The target is a DUF5333 domain-containing protein from Alphaproteobacteria.

Target sequence: MKPQLIKSLAIGLAAFAVMGASHTNPVLPPAAPTSTTTDSTLVKPGIKDNAEIFSRLLTVAIGSEIRDNCDTISARKFTVMFYVLGVMNYARKQGFSMDDMDAYRNTKSEQKRLSAATYAYLDKNGVNRDDPASYCPLGRTEIKNKSQIGKLLKSR

Starting minibinder sequence: NKKKKKFFKYLMKIMKSMSSEEQEKLVDWMLDFVEAIFDDDDFMFIIKSFKKKFKKLLKALKKKKKKN

Co-folded model of the target and the binder:
């Protein structure tokens, strides 16, 4: 069961990576010559525009990739649960509903952006994605340095 | 378990300001996320057990509000 559930996890993250830049629906100001945009500087930024939320989700995504590939590193279960719950609470305090969060999770362009940032970080830090063992030095470094990523992980 | 008790306290603190519908969505979201990221039977047991207790608590709170 473990490999198939890991496969489902990887498919979830890979689904974040599969779609190209989404052009599915710009908000169309052309329907009215700029008047539909309304001048309103009060338009609330969406979840996608919140760098703190993105940074926290990126931290989890990187930690997940390290855990999935390095067999000598595991997740700190309750720490991860606290961290994820903290992200959701932060988003709620920023004014986002649970429906907003669910819509964000299902947005293909944001899935791709998160995945691209995840793999850029891994590549930059010496990971060969075709070599699972190459994830281990990065994981150990993150743990040693007590980074946000490393705080989610532990050595077996 | 000390970490388990701390987690329940934190979750209850957050949920105190949420509607019952939002609270159920939060717990389901956490369960789905943990299942998707971490395939660990102990995690799933904790989350499922917590979801069950949480739903019972929400039902009791709804009865109290209607009494007012």
């Amino acid at each position: 069961m473990k490999p198939q559930l890991i496969k489902s996890l990887a498919i979830g993250l890979a689904a974040f990576a599969v779609m190209g830049a989404s052009h599915t629906n710009p908000v169309l100001p052309p329907a009215a010559p700029t008047s539909t945009t309304t001048d309103s500087t009060l338009v609330k930024p969406g979840i996608k525009d919140n760098a703190e939320i993105f940074s926290r989700l990126l931290t989890v995504a990187i930690g997940s990739e390290i855990r999935d590939n390095c067999d000598t590193i595991s997740a700190r279960k309750f720490t991860v649960m606290f961290y994820v719950l903290g992200v959701m609470n932060y988003a709620r305090k920023q004014g986002f509903s649970m429906d907003d969060m669910d819509a964000y999770r299902n947005t293909k362009s944001e899935q791709k952006r998160l995945s691209a940032a995840t793999y850029a970080y891994l590549d930059k830090n010496g990971v060969n994605r075709d070599d699972p063992a190459s994830y281990c030095p990065l994981g150990r470094t993150e743990i040693k340095n007590k980074s946000q990523i490393g705080k989610l992980l532990k050595s077996r | 378990n000390k970490k388990k008790k701390k987690f329940f306290k934190y979750l209850m603190k957050i949920m105190k300001s949420m509607s019952s519908e939002e609270q159920e969505k939060l717990v389901d979201w956490m369960l789905d996320f943990v299942e998707a990221i971490f395939d660990d039977d102990d995690f799933m047991f904790i989350i499922k057990s917590f979801k069950k207790k949480f739903k019972k608590l929400l039902k009791a709170l709804k009865k109290k509000k209607k009494k007012n």

Nothing here rests on a binding measurement, as every structure and outcome is a prediction.

## Mutant 1

The mutant p.Phe7Met + p.Ile14Phe is far inferior by the score to the template, the best design so far, which here is the starting binder. In the template's first helix, Phe7 lies against target Phe78, Met81, Phe82 and Leu85, and Ile14 meets target Leu85 and Asn89. The mutant cannot be placed reliably, so losing one ring, adding another, or both may be responsible.

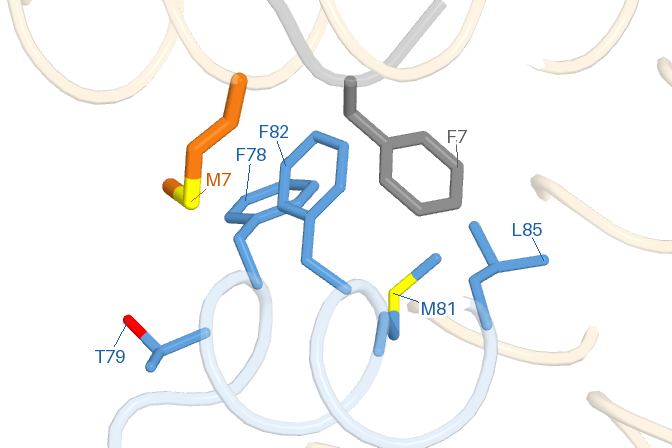
Position 7 in p.Phe7Met (old side chain gray, new orange) is shown with target Phe78, Met81, Phe82 and Leu85 (blue). Here and below, any dashes link polar atoms that lie close in one sampled model; a bond that most other predictions lack is treated as absent in the text.

## Mutant 2

With p.Tyr10Thr + p.Leu26Lys, the design is less likely to bind, by the model. Binder Tyr10 covers target Phe82 and Leu85, while Leu26, in the second helix, touches target Leu85, Met88 and Met98. No dependable complex emerges. Threonine probably covers less of this nonpolar surface, and lysine would bring a charge to it.

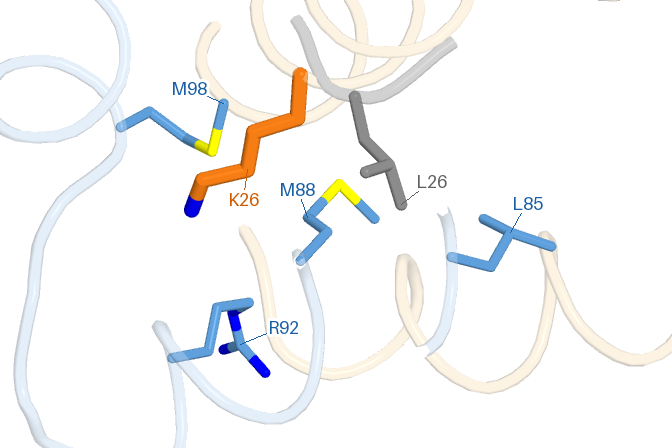
The substitution p.Leu26Lys is shown with target Leu85, Met88, Arg92 and Met98.

## Mutant 3

The combination p.Tyr10Trp + p.Phe33Ala + p.Phe38Tyr is predicted to bind much more weakly. It enlarges the ring over target Phe82 and Leu85, removes the one against target Val60 and Val84, and adds a hydroxyl to the loop residue beside target Ala75 and Val80. Stripping Phe33 is a plausible cause, but the binding mode is uncertain and the effects cannot be separated.

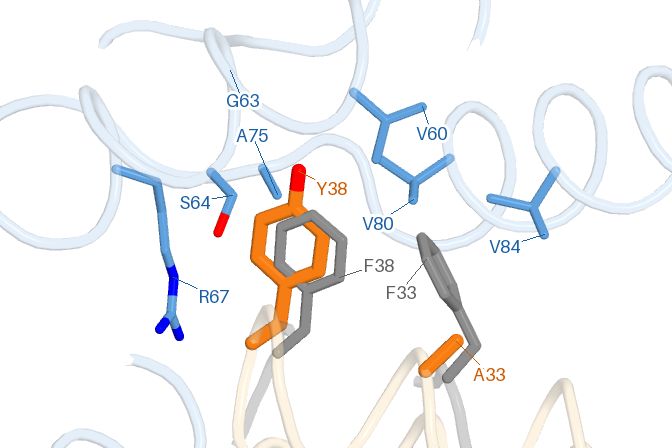
The substitutions p.Phe38Tyr and p.Phe33Ala, laid onto the template's pose, appear with target Val60, Ala75, Val80 and Val84.

## Mutant 4

By the score, p.Phe7Tyr + p.Glu22Gln + p.Phe33Glu is greatly inferior. Binder Glu22 only grazes target Met98 in the template, whereas both phenylalanines sit against hydrophobic groups. The model finds no convincing arrangement for the mutant. A carboxylate facing target Val60 and Val84 would be costly to shield from water, as might a hydroxyl at position 7.

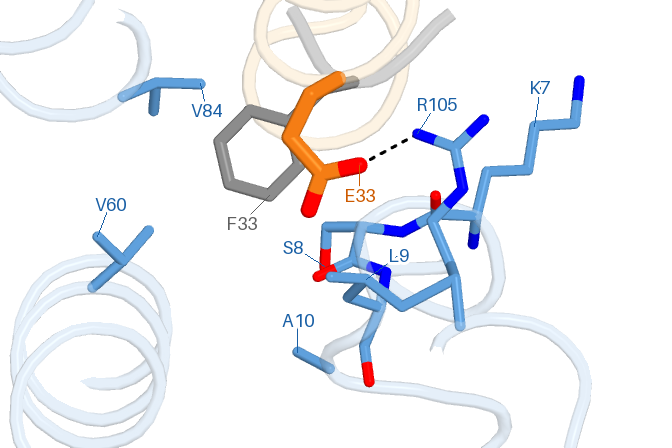
The substitution p.Phe33Glu is shown with target residues including Val60, Val84 and Arg105.

## Mutant 5

Introducing p.Leu11Asp + p.Phe43Tyr gives a design predicted to bind more weakly. In the template, Leu11 rests on target Leu85, and the loop residue Phe43 on target Lys77 and Met81. The mutant's placement is unresolved. Aspartate seems the harsher change, since it offers a charge to a leucine and is also poor at stabilizing helices.

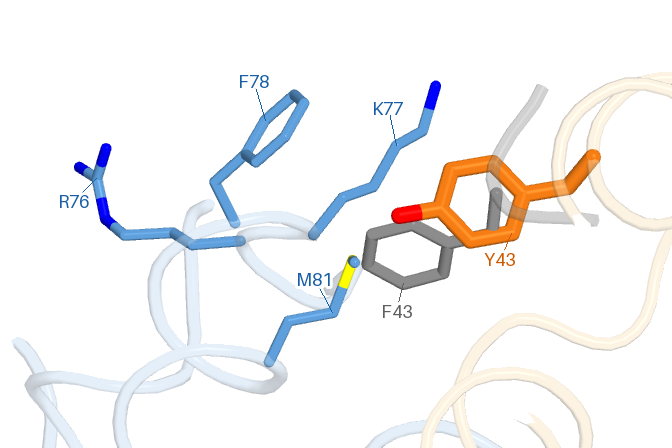
The substitution p.Phe43Tyr, superimposed on the template's pose, appears with target Arg76, Lys77, Phe78 and Met81.

## Mutant 6

The pair p.Lys25Trp + p.Ala36Tyr is superior by the score and becomes the template. In the second helix, Lys25 touches target Met98 and forms a salt bridge with Asp99. Tryptophan gives up that bridge but spreads across target Met88, Met98, Met101 and Asp102, donating a hydrogen bond to the last. Position 36 has no consistent target partner before or after.

The broader coverage may explain the gain, although the whole binder also shifts. Its Phe33 leaves target Val60 for Met81, its Trp29 reaches Val84, and its Leu26 loses Met98.

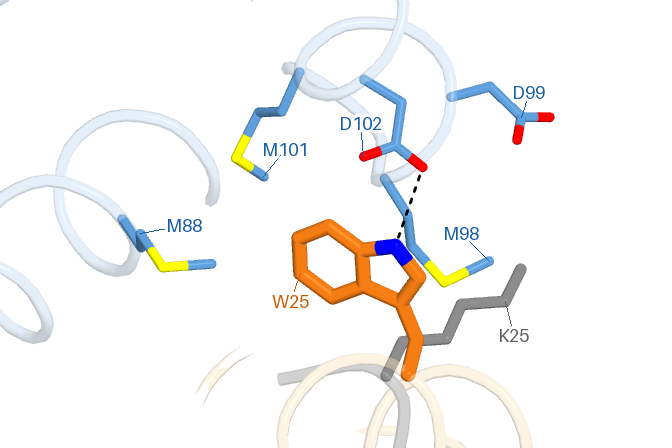
The substitution p.Lys25Trp is shown with target Met88, Met98, Asp99, Met101 and Asp102.

## Mutant 7

The model rates p.Phe7Met + p.Tyr10Trp + p.Trp29Phe far less likely to bind than the new template. Binder Phe7 and Tyr10 share target Phe82 and Leu85, and Trp29 lies on target Val84. All the replacements are largely hydrophobic, yet no trustworthy complex results, which suggests that shape matters as well as hydrophobicity.

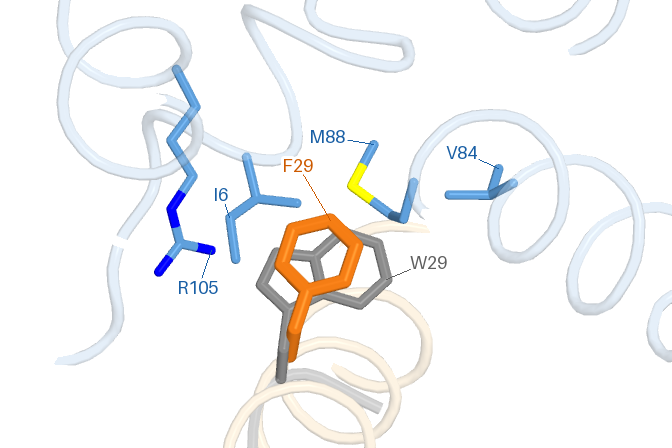
The substitution p.Trp29Phe is drawn with target Ile6, Val84, Met88 and Arg105.

## Mutant 8

For p.Ile14Val + p.Glu22Ala, the prediction is much weaker binding. Valine shortens the side chain facing target Leu85 and Asn89, and alanine removes most of Glu22, which now leans on target Met98. Without a reliable model of the complex, the contacts cannot explain so large a decline.

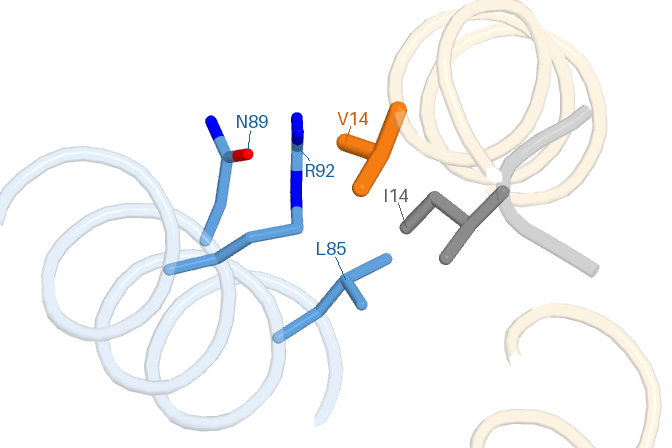
The substitution p.Ile14Val is shown with target Leu85, Asn89 and Arg92.

## Mutant 9

The mutant p.Lys4Ile + p.Ile14Val + p.Phe43Glu is predicted to bind more tightly, and all three substitutions are carried forward. Binder Ile4 meets target Phe78 as lysine did, but without a charge. Val14 retains target Leu85 and Asn89 and adds a backbone hydrogen bond to Arg92. Binder Phe43 has no stable contact in the template, whereas Glu43 forms a salt bridge with target Lys77.

Any of these could contribute. Because valine is accepted here, suspicion in mutant 8 moves toward the loss of Glu22, although the backgrounds differ.

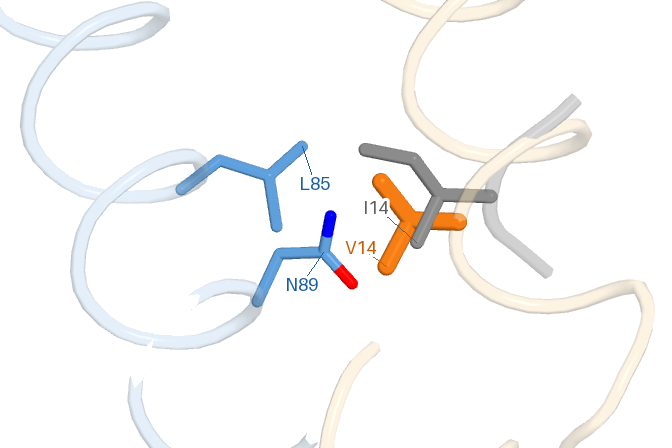
The substitution p.Ile14Val appears beside target Leu85 and Asn89.

## Mutant 10

The score places p.Lys6Ile + p.Val14Ala + p.Trp25Ala far below the template. Binder Ile6 engages target Phe82 more fully than lysine does, but Ala14 loses target Leu85 and the hydrogen bond to Arg92, and only brushes Asn89 and Arg92. Ala25 keeps target Met98 while relinquishing Met88, Met101 and Asp102. The truncations probably outweigh any benefit at position 6.

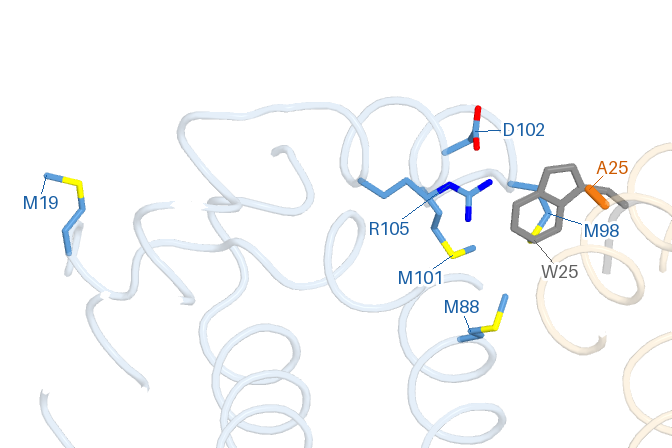
The substitution p.Trp25Ala is shown with target Met88, Met98, Met101 and Asp102.

## Mutant 11

The pair p.Met30Leu + p.Tyr36Leu is about level by the score, and the template stays. Binder Met30 makes only glancing contact with target Met81 and Leu85, and leucine makes no steady contact. Tyr36 by now lies on target Ile11 and Ala14, of which Leu36 keeps Ile11. The hydrogen bond from binder Trp25 to target Asp102 also disappears, so none of these lost contacts seems essential in this template.

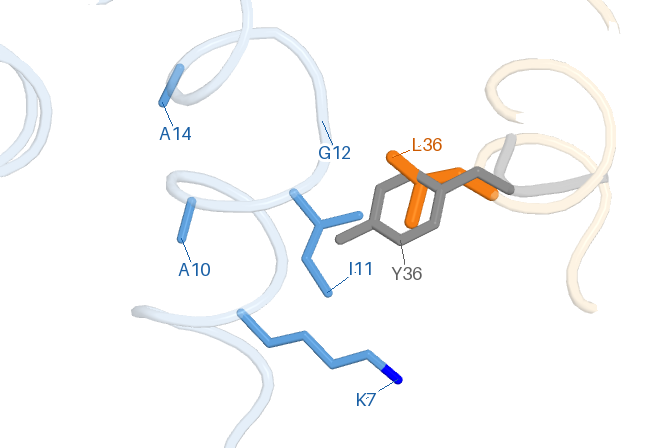
The substitution p.Tyr36Leu is drawn with target Lys7, Ala10, Ile11 and Ala14.

## Mutant 12

With p.Ile4Phe + p.Phe7Val + p.Asp40Asn, binding is much less likely, by the model. Despite its size, binder Phe4 scarcely reaches target Phe78. Val7 holds target Phe82 but loses Met81 and Leu85, and neutral Asn40 cannot maintain the loop aspartate's salt bridge to target Lys77. Binder Val14 also parts from Leu85. Poorer packing and lost charge pairing may both contribute.

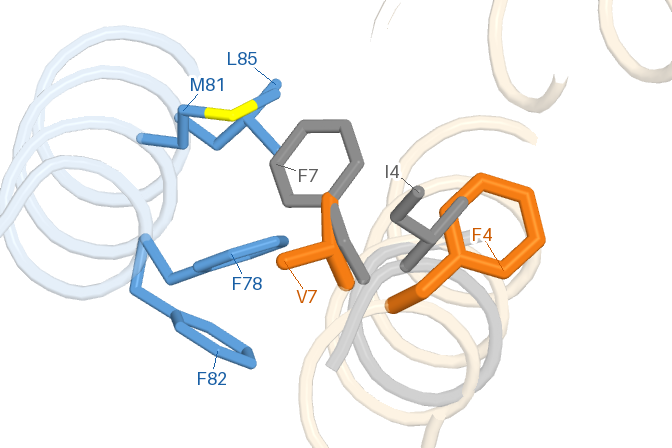
The substitutions p.Phe7Val and p.Ile4Phe are shown with target Phe78, Met81, Phe82 and Leu85.

## Mutant 13

Weaker binding is predicted for p.Phe7Met + p.Leu26Ile. Binder Ile26 preserves leucine's contacts with target Leu85 and Met88. Met7 keeps target Met81 and Phe82 but misses Leu85, which binder Val14 also loses, while Trp25 gives up target Met101 and its hydrogen bond. A flexible methionine may fill this site less well than a flat ring, consistent with mutants 1 and 7, though it is never tested alone.

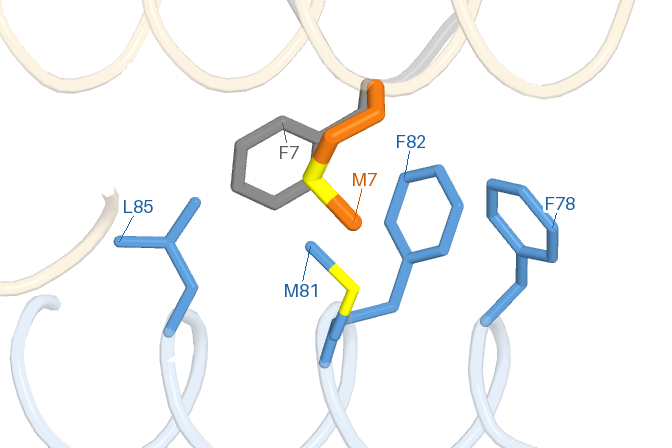
The substitution p.Phe7Met appears with target Phe78, Met81, Phe82 and Leu85.

## Mutant 14

The design carrying p.Phe33Leu + p.Val34Phe is inferior by the score. In the second helix, Phe33 spans target Val80, Met81 and Val84, whereas leucine reaches only Val84. Binder Phe34 touches target Met81 just as valine does. Moving the ring along by one residue thus appears to sacrifice coverage without securing a new partner.

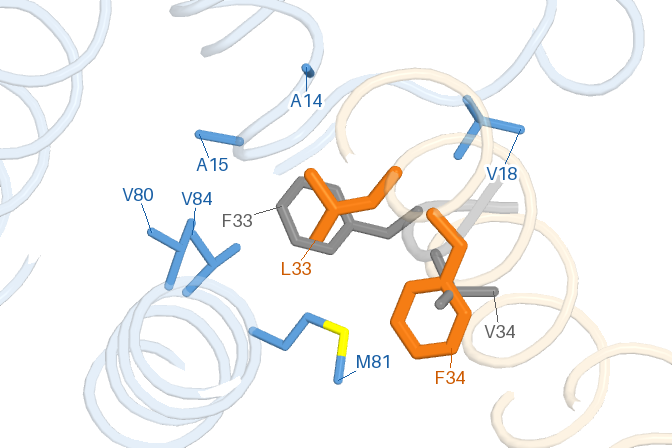
The substitutions p.Phe33Leu and p.Val34Phe are shown with target residues including Val80, Met81 and Val84.

## Mutant 15

By the model, p.Met18Val + p.Asp32Trp is less likely to bind. Met18, in the loop after the first helix, contacts target Arg92 and Met98, but the shorter valine reaches only Arg92. Binder Trp32 finds target Ile6 and Ala10 where aspartate has no regular partner, while Trp25 loses target Met101 and its hydrogen bond. The new packing may not repay the losses around Met98.

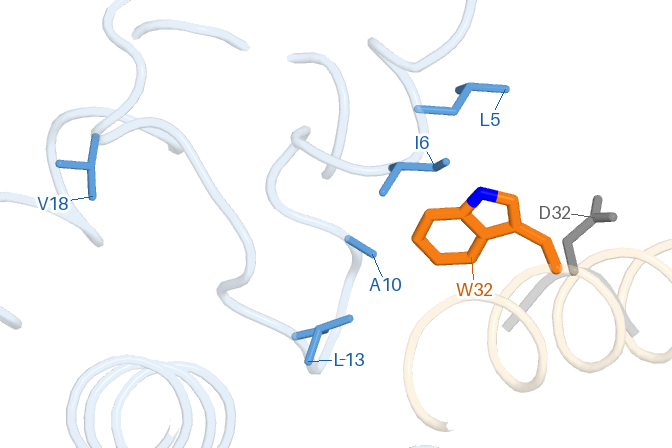
The substitution p.Asp32Trp is drawn with target Leu5, Ile6, Ala10 and Leu13.

## Mutant 16

The mutant p.Trp25Lys + p.Trp29Ile is more likely to bind, by the model, and replaces the template. The restored Lys25 gives up target Met88 and Met101, keeps Met98, and forms salt bridges with Asp99 and Asp102. Binder Ile29 retains target Met88 and exchanges Val84 for Ala17 and Arg105. Nearby, binder Leu26 regains target Met98, and Met30 settles onto Leu85 and Met88.

Removing the bulky rings may let the second helix sit closer while lysine complements the acidic patch. Tryptophan at 25, adopted in mutant 6, is therefore not required, and the preferred residue may depend on its neighbors.

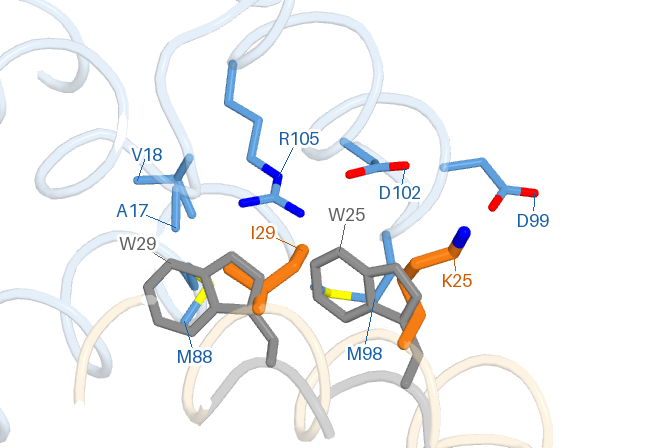
The substitutions p.Trp29Ile and p.Trp25Lys appear with target Ala17, Met88, Met98, Asp99, Asp102 and Arg105.

## Mutant 17

The pair p.Lys6Leu + p.Phe50Asn is predicted to bind far more weakly. Binder Lys6 lies along target Phe82, which leucine hardly touches. Phe50, in the third helix, covers target Phe78 and Met81, and the small, polar asparagine engages neither. The salt bridge to target Lys77 from binder Glu43 is lost as one from Asp41 forms. Uncovering the hydrophobic patch is a likely contributor.

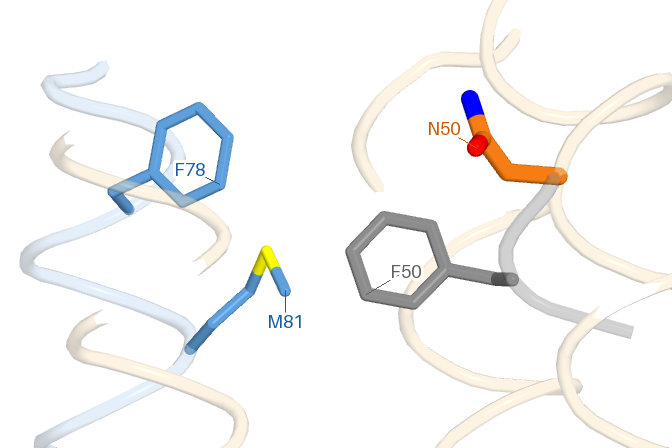
The substitution p.Phe50Asn is shown with target Phe78 and Met81.

## Mutant 18

Against the template, p.Met18Leu + p.Val34Phe is inferior by the score. Binder Leu18 keeps target Arg92 but loses Met98, as valine does in mutant 15, suggesting that methionine's unbranched reach matters. Binder Phe34 again meets only target Met81, and Ile37 gains target Val80. Since Phe34 also features in mutant 14, it may share responsibility.

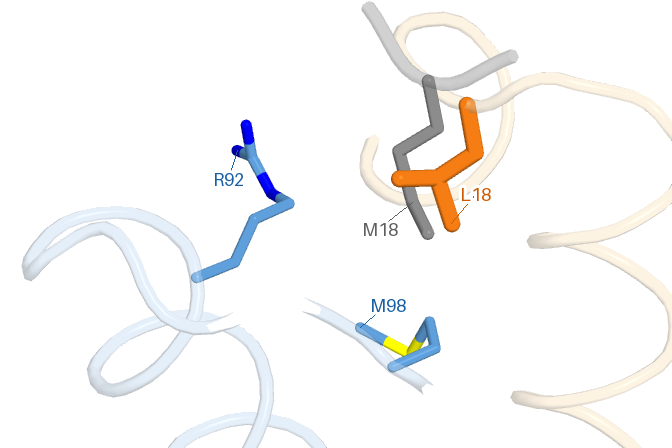
The substitution p.Met18Leu is drawn with target Arg92 and Met98.

## The final design

Mutant 16 is the best design overall, far superior to the start by the score and with a confidently predicted interface. It carries p.Lys4Ile + p.Ile14Val + p.Trp29Ile + p.Ala36Tyr + p.Phe43Glu, with position 25 back to lysine.

Final sequence: NKKIKKFFKYLMKVMKSMSSEEQEKLVDIMLDFVEYIFDDDDEMFIIKSFKKKFKKLLKALKKKKKKN

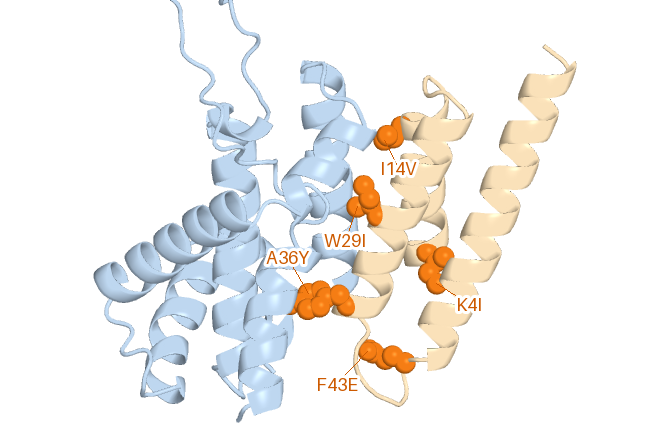
The whole final complex shows the target in pale blue and the binder in pale orange, with side chains that differ from the start as orange spheres.

## What the target favors

The predictions favor hydrophobic coverage of the target's helical face formed by Phe78, Met81, Phe82, Val84, Leu85 and Met88. Aromatic residues suit binder positions 7, 10, 33 and 50, and aliphatic ones suit 4, 11, 14, 26, 29 and 30. Methionine at binder position 18 links target Arg92 and Met98.

Around this core, the model favors complementary charges and hydrogen bonds. Binder Lys25 pairs with target Asp99 and Asp102, Glu43 with Lys77, Asp32 with Arg105, and Asp39 with Lys7. Binder Glu22 hydrogen-bonds to the backbone of target Met98, and Tyr36 to target Ser64 and Arg67, although leucine at 36 is tolerated in an earlier template.

The predictions argue against charges at binder positions 11, 26 and 33, shrinking the rings at 7, 10, 33 or 50, alanine at 14, 22 or 25, branched residues at 18, and extra bulk at 34. Because every mutant combines substitutions, these preferences remain inferences rather than isolated effects.